Designing a minibinder for tubulin-specific chaperone A

A phenylalanine near the N-terminus of Tilletia tubulin-specific chaperone A puts a large aromatic ring at one end of a helical binding site. Beyond it lie small serines and alanines, with hydrophobic patches and several glutamates. Our starting point is a 73-residue minibinder.

The target, which may be one domain of the protein: MSNPILFEASSVGAQAANEAFDAYQHTLNKDADRLDHAEAKSQLIRKVRLIVDAAIDRFQEQNDDIVSPDARKEARTVAEEAVVTLLDSEGVRDLQATS

The starting binder: SISAEEMLRIAERYERRVERVDSERAERILNFLRGIVYNIEQNGSNYAFYERLFLATLEKLEREVEEEERRRR

Predicted structure:
């Protein structure tokens, strides 16, 4: 039996990562030669958390429903992991930790 | 492009390996991978993003599983 809360959290998290990462890539395409990838990564992670929180707040208001602390944490975790995974894959992690 | 059906088959290949290494981290990555396919099936828009995330996550899973298999010898 699937867990509806976990599936919703994953979707919200992945969608937030998509939105944040798309904006990030647009910025990189304009300033590809910049060397502040660590700061851009930090800003991306902060932004994705804000997008997740805003999406959850909207969901709660629109559905008159409470998203549990665990589901909120999971959505944030999914979003952050998605962003970090994509950053590592794209090679924009050239000053990051090792494998 | 990789179909969602093929993505599921790929993820299924890792099930036994992840179970054998008995690693919470590997299991979390595999579950994350499965979640990506679920999102593709629920949301057909953004397919390019989810496929990209799937491939990146798959690479991460392979690294983790190989490392854990080495440690558990």
């Amino acid at each position: 039996m699937s867990n509806p809360i976990l599936f919703e959290a994953s979707s919200v998290g992945a969608q937030a990562a998509n939105e944040a990462f798309d904006a990030y890539q647009h910025t990189l395409n304009k300033d590809a030669d910049r060397l502040d990838h660590a700061e851009a990564k930090s800003q991306l992670i902060r932004k994705v958390r804000l997008i997740v929180d805003a999406a959850i707040d909207r969901f709660q208001e629109q559905n008159d429903d409470i998203v549990s602390p665990d589901a909120r944490k999971e959505a944030r975790t999914v979003a952050e992991e998605a962003v970090v995974t994509l950053l590592d894959s794209e090679g924009v992690r050239d000053l990051q930790a090792t494998s | 492009s990789i179909s969602a059906e093929e993505m599921l088959r790929i993820a299924e290949r890792y099930e036994r390996r992840v179970e054998r290494v008995d690693s919470e981290r590997a299991e979390r990555i595999l579950n994350f991978l499965r979640g990506i396919v679920y999102n593709i099936e629920q949301n057909g828009s953004n397919y390019a993003f989810y496929e990209r995330l799937f491939l990146a996550t798959l690479e991460k899973l392979e690294r983790e599983v190989e490392e854990e298999e080495r440690r558990r010898r």

The binder's helix 2 lies against target F7, S10, S11 and V78, the following loop reaches target N18, and helix 3 runs past target A14, T85, L86 and E90. Every structure and outcome here is computed, so binding is a model's prediction and has not been measured. Each mutant is built on the running best, initially the starting binder, and compared with it.

1. What does F49A/L53F do in helix 3? Result: predicted affinity is far lower. In the starting binder, F49 rests on target A17, N18 and L86, and L53 on target A82, T85 and L86. The mutant has no reliable placement on the target. Alanine probably leaves a gap, and a ring at 53 is unlikely to fill the same space.

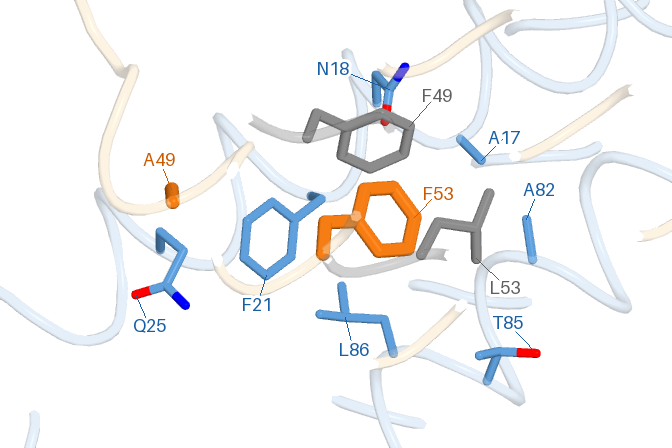
F49A/L53F near target A17, N18, A82, T85 and L86, with old side chains in gray, new ones in orange and target residues in blue. Only one of the repeated predictions is pictured each time, with dashes for its possible hydrogen bonds; only those that persist from model to model count as bonds in the text.

2. How does R20K/N31Y/F32K/N46K fare? Result: it is a poorer predicted binder. R20 and N31 have no consistent partners, but F32 covers target V78, E81 and A82, and loop residue N46 hydrogen bonds to target N18. The model cannot dock the mutant with confidence. A charged lysine against valine is one plausible cost, though any of the mutations could contribute.

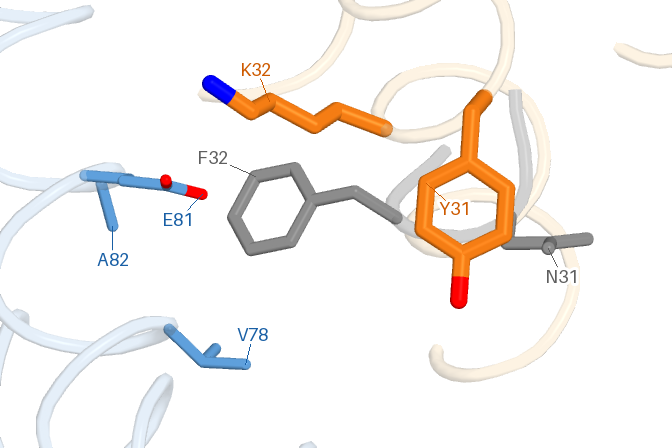
F32K and N31Y with target V78, E81 and A82.

3. What happens with F49L/L53K? Result: predicted affinity drops sharply. No dependable binding mode emerges. Leucine keeps position 49 hydrophobic but offers less surface, while lysine brings a charge to the patch around target A82 and L86. Either could disrupt the nonpolar packing of helix 3.

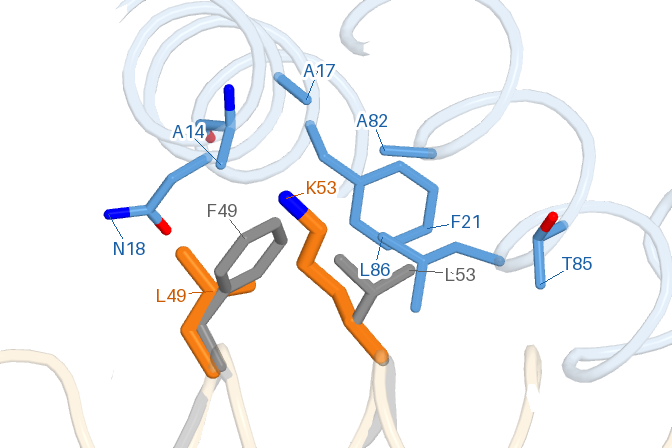
F49L/L53K overlaid on the earlier design's pose, near target A17, F21, A82 and L86.

4. What about R28Y/G35S in helix 2? Result: the mutant is a poorer predicted binder. R28 has no regular target partner, and G35 only grazes target S10. With so little contact to lose and the mutant's position uncertain, the contacts do not explain this outcome.

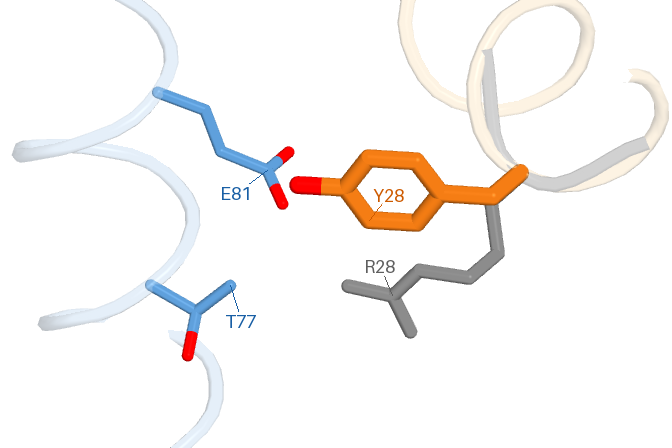
R28Y overlaid on the earlier design's pose, beside target T77 and E81.

5. Where does R28Y/F32Y/A56S leave the binder? Result: predicted affinity is much lower. Hydroxyl groups arrive on the ring that covers target V78 and on A56, which lightly brushes target T85 and S89. Burying a hydroxyl without a partner is costly, but that is only a possible cause, since the predicted complex is unreliable.

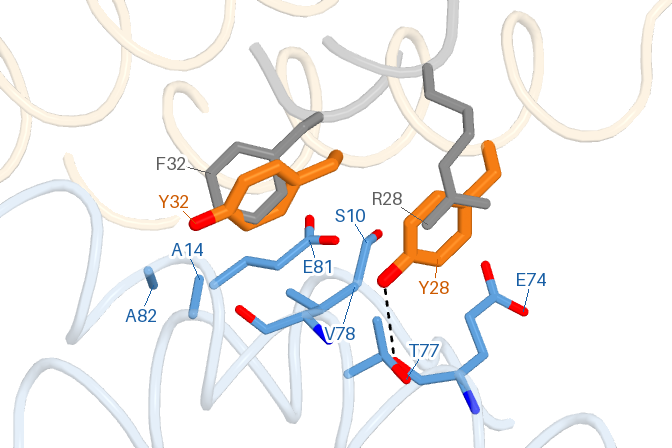
F32Y and R28Y among target E74, T77, V78, E81 and A82.

6. And R28E/F32Y? Result: this is a poorer predicted binder, and the starting design remains the running best. Again there is no trustworthy docking. Glutamate at 28 may be repelled by nearby target E81. The tyrosine at 32, shared with mutant 5, is also a suspect, but is never tested alone.

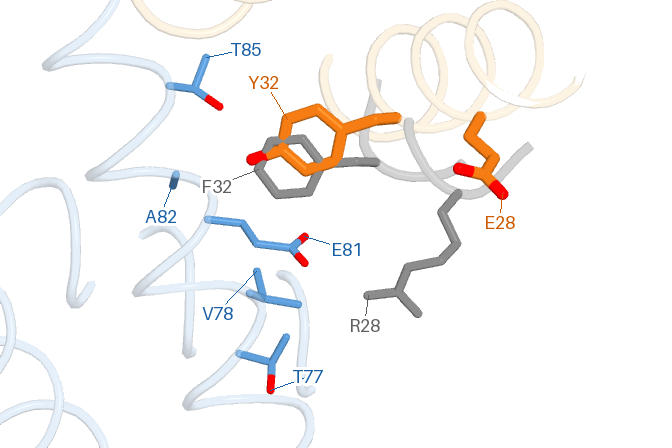
R28E/F32Y beside target T77, V78, E81 and A82.

7. What is the effect of Y38D/R52V? Result: predicted affinity falls a long way. Y38 in helix 2 leans on target F7, while R52 in helix 3 forms a salt bridge with target E90 and a hydrogen bond with target Q25. The mutant finds no convincing fit. Aspartate cannot replace an aromatic surface and valine cannot pair with a charge, so both ends of the interface probably suffer.

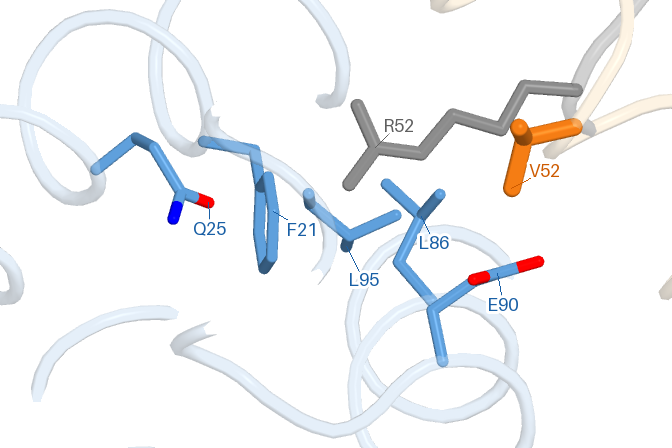
R52V near target F21, Q25, L86 and E90.

8. How does N31Y/G35V/Y50W compare? Result: it is a far better predicted binder and becomes the running best. Y31, replacing an unengaged asparagine, lies against target S2, F7 and S10 and hydrogen bonds to S10. V35 meets target F7 and S10, where glycine hardly made contact. W50 keeps the old contact with target A14 and extends to Q15 and N18. Elsewhere, R28 gains a salt bridge with target E74, Y38 reaches target S11, and N39 exchanges its hydrogen bond to target S10 for one to Q15. The larger side chains probably fill space left open by the target's small residues, though their separate shares are unknown.

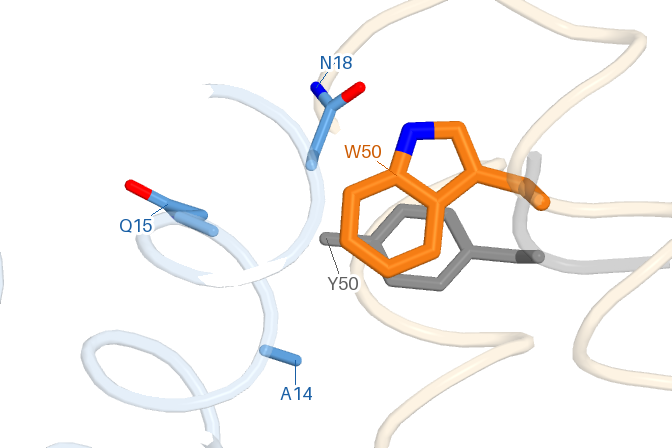
Y50W against target A14, Q15 and N18.

9. What does F49Y/A56Q bring to helix 3? Result: predicted affinity is far lower. F49 in the running best contacts target A17, N18, F21 and L86. Y49 adds hydrogen bonding to the target backbone at A14 and N18 but loses the packing on A17 and F21. Q56 presses on target T85 and S89, which alanine only brushed. The new polar contacts may not repay the lost hydrophobic fit, or glutamine may crowd the interface.

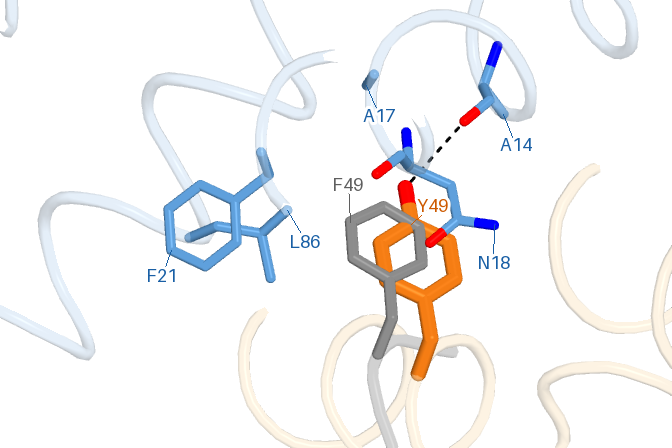
F49Y among target A14, A17, N18, F21 and L86.

10. What comes of R28F/F32R/R34F/A56D? Result: the mutant is a much poorer predicted binder. Its placement is uncertain, but the chemistry suggests several costs. Position 28 can no longer form a salt bridge with target E74, and charges land at 32, against target V78, and at 56, beside target T85. R34 only skims target F7, so its role is harder to judge.

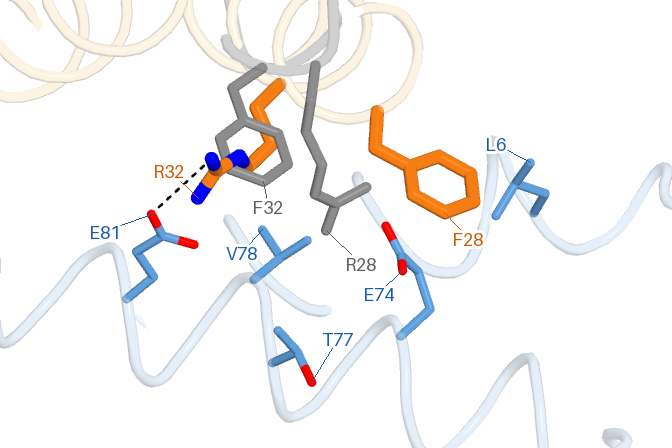
F32R and R28F near target L6, E74, V78 and E81.

11. How does the binder respond to R28K/F32D/T57D? Result: predicted affinity is much lower. The model settles on no clear arrangement. Lysine retains the charge that R28 offers target E74, but aspartates replace the ring on target V78 and the threonine at the edge of target T85. Both are near target E81, so charge repulsion may compound the lost packing.

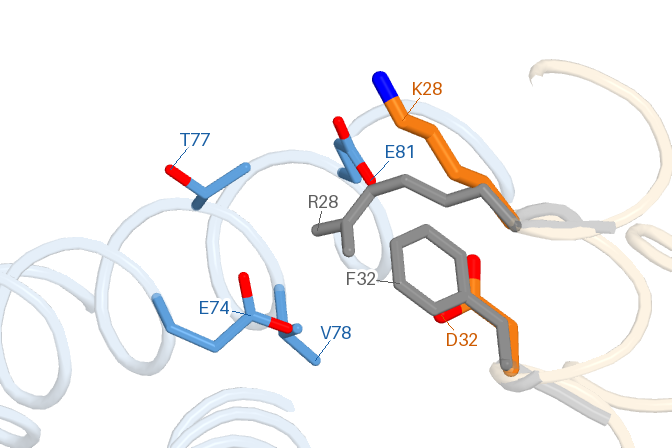
R28K and F32D overlaid on the earlier design's pose, near target E74, V78 and E81.

12. What if helix 2 takes R28H/F32M/V35L/Y38W? Result: it is a far poorer predicted binder. H28 gives up the salt bridge with target E74 and instead touches and hydrogen bonds to target E81. The others keep their target partners: V78 for M32, F7 and S10 for L35, and F7 and S11 for W38. The lost charge pair may matter, as may extra bulk around target F7.

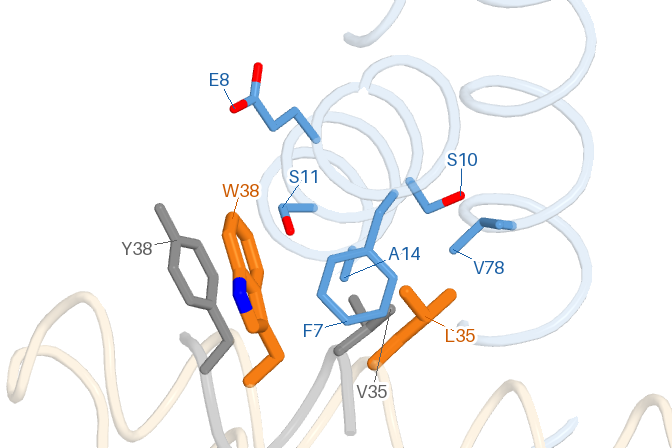
V35L and Y38W around target F7, S10 and S11.

13. What difference does V35I/A56Q make? Result: predicted affinity is lower. I35 in helix 2 meets target F7 and S10 just as valine does, and Q56 in helix 3 rests on target S89. Both side chains grow, so crowding is plausible. A56Q also appears in mutant 9, but neither mutant isolates it.

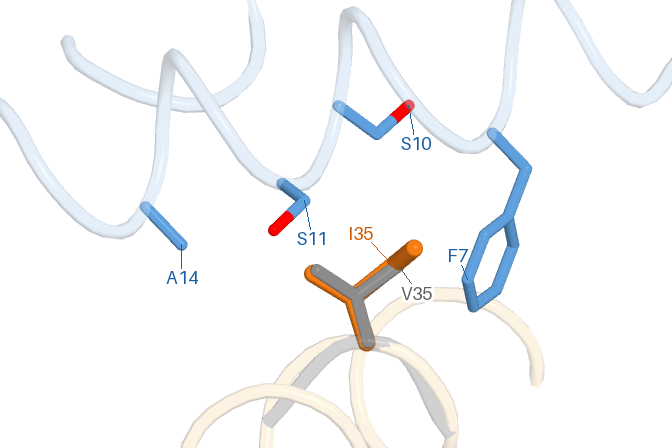
V35I beside target F7, S10, S11 and A14.

14. How does Y38F/N39D/R52K/L53D turn out? Result: the mutant is a much poorer predicted binder, with no credible docking. Y38F retains the ring next to target F7, and R52K the charge next to target E90. N39D removes a hydrogen bond donor beside target S11 and Q15. L53D looks the harshest, putting a carboxylate where leucine covers target A82, T85 and L86.

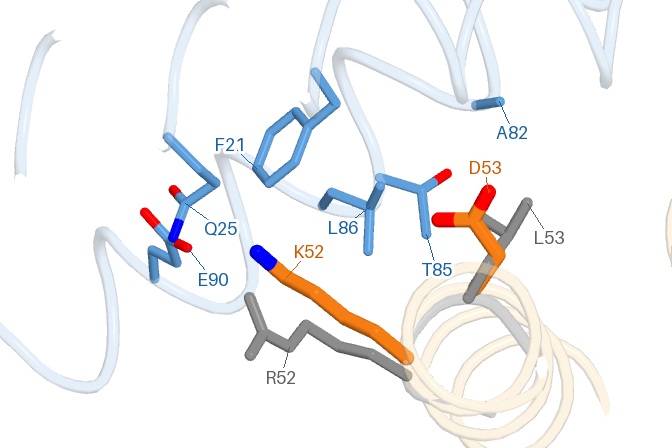
L53D and R52K overlaid on the earlier design's pose, near target A82, T85, L86 and E90.

15. What follows from F32L/N46S? Result: predicted affinity is higher, and this mutant takes over as the running best. L32 in helix 2 sits on target V78 as phenylalanine did, and S46 in the loop preserves the hydrogen bond to target N18. The unchanged partners do not explain the gain, although smaller side chains of similar chemistry might settle in more easily.

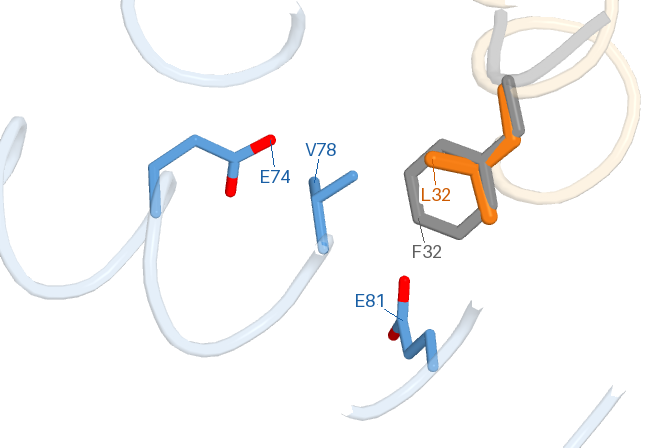
F32L beside target E74, V78 and E81.

16. What does R34W/K60N change? Result: predicted affinity is far lower. W34 in helix 2 is as marginal to target F7 as arginine was. K60 in helix 3 lies against target T85 and hydrogen bonds to it, whereas the shorter asparagine scarcely reaches. Elsewhere, R28 loses the salt bridges it now makes with target E74 and E81, and Y31 replaces L32 on target V78. These changes suggest that helix 2 shifts unfavorably.

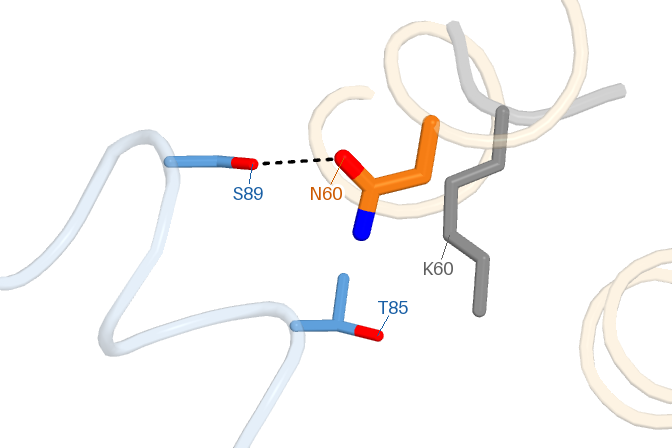
K60N near target T85 and S89.

17. How does I40A/N43F/T57F/E59K perform? Result: it is a better predicted binder and is kept as the running best. Position 40 stays clear of the target, while the previously unengaged loop position 43 now lays a ring on target Q15. In helix 3, F57 covers target E81, A82 and T85, where threonine only grazed T85, and K59 makes a new hydrogen bond to target S89. V35 adds target S11, W50 packs against target N18, and A56 takes over target L86 from L53. A broader interface probably accounts for the gain, but no single mutation can claim it.

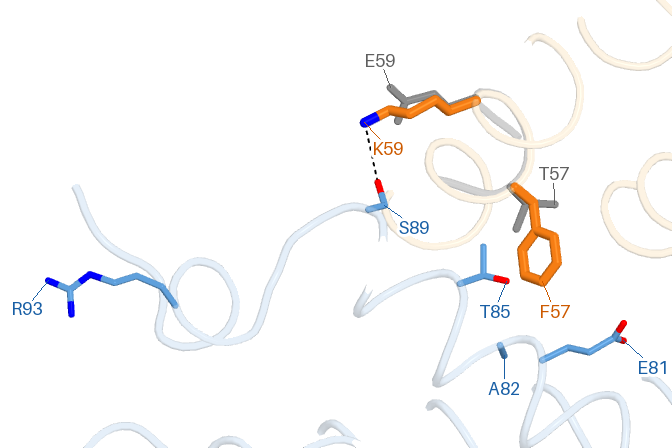
T57F and E59K near target E81, A82, T85, S89 and R93.

The overall best is mutant 17, which carries N31Y/F32L/G35V/I40A/N43F/N46S/Y50W/T57F/E59K. It is a far better predicted binder than the start, and its interface is modelled with confidence.

Its sequence: SISAEEMLRIAERYERRVERVDSERAERILYLLRVIVYNAEQFGSSYAFWERLFLAFLKKLEREVEEEERRRR

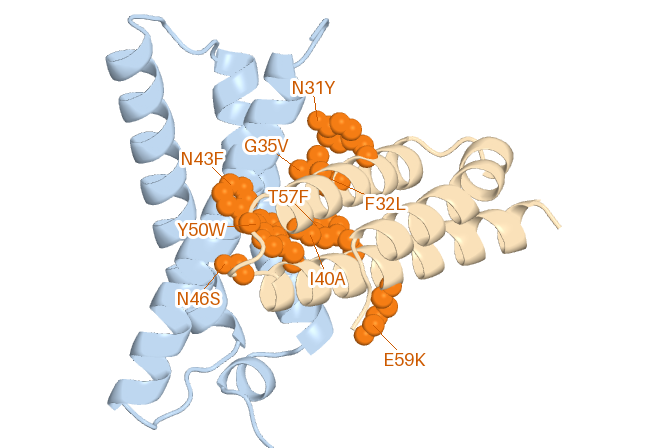
The final complex, with the target in pale blue, the binder in pale orange and side chains that differ from the start as orange spheres.

So what does this target want? The predictions favor broad hydrophobic coverage of its helices, though every mutant combines mutations, so single-position preferences are inferences. Helix 2 does best with aromatic Y31 and Y38 and a compact V35 around target F7, and with leucine at 32 on target V78. Helix 3 favors phenylalanine at 49 against target A17, F21 and L86, tryptophan at 50 over target A14, leucine at 53 on target A82, a small alanine at 56 and a ring at 57 across target E81 and T85. In the loop, F43 covers target Q15.

The favored polar residues each have a partner: R28 with target E74 and E81, R52 with target E90, N39 with target S11 and Q15, S46 with target N18, and K59 with target S89. The long K60 also seems worth keeping.

The predictions argue against charges at 32, 38, 53 or 56, acids facing the target's glutamates, and shrinking F49 or adding a hydroxyl to it. They also discourage going beyond valine at 35 or alanine at 56. Extra bulk appears most useful where it reaches target surface that is still uncovered.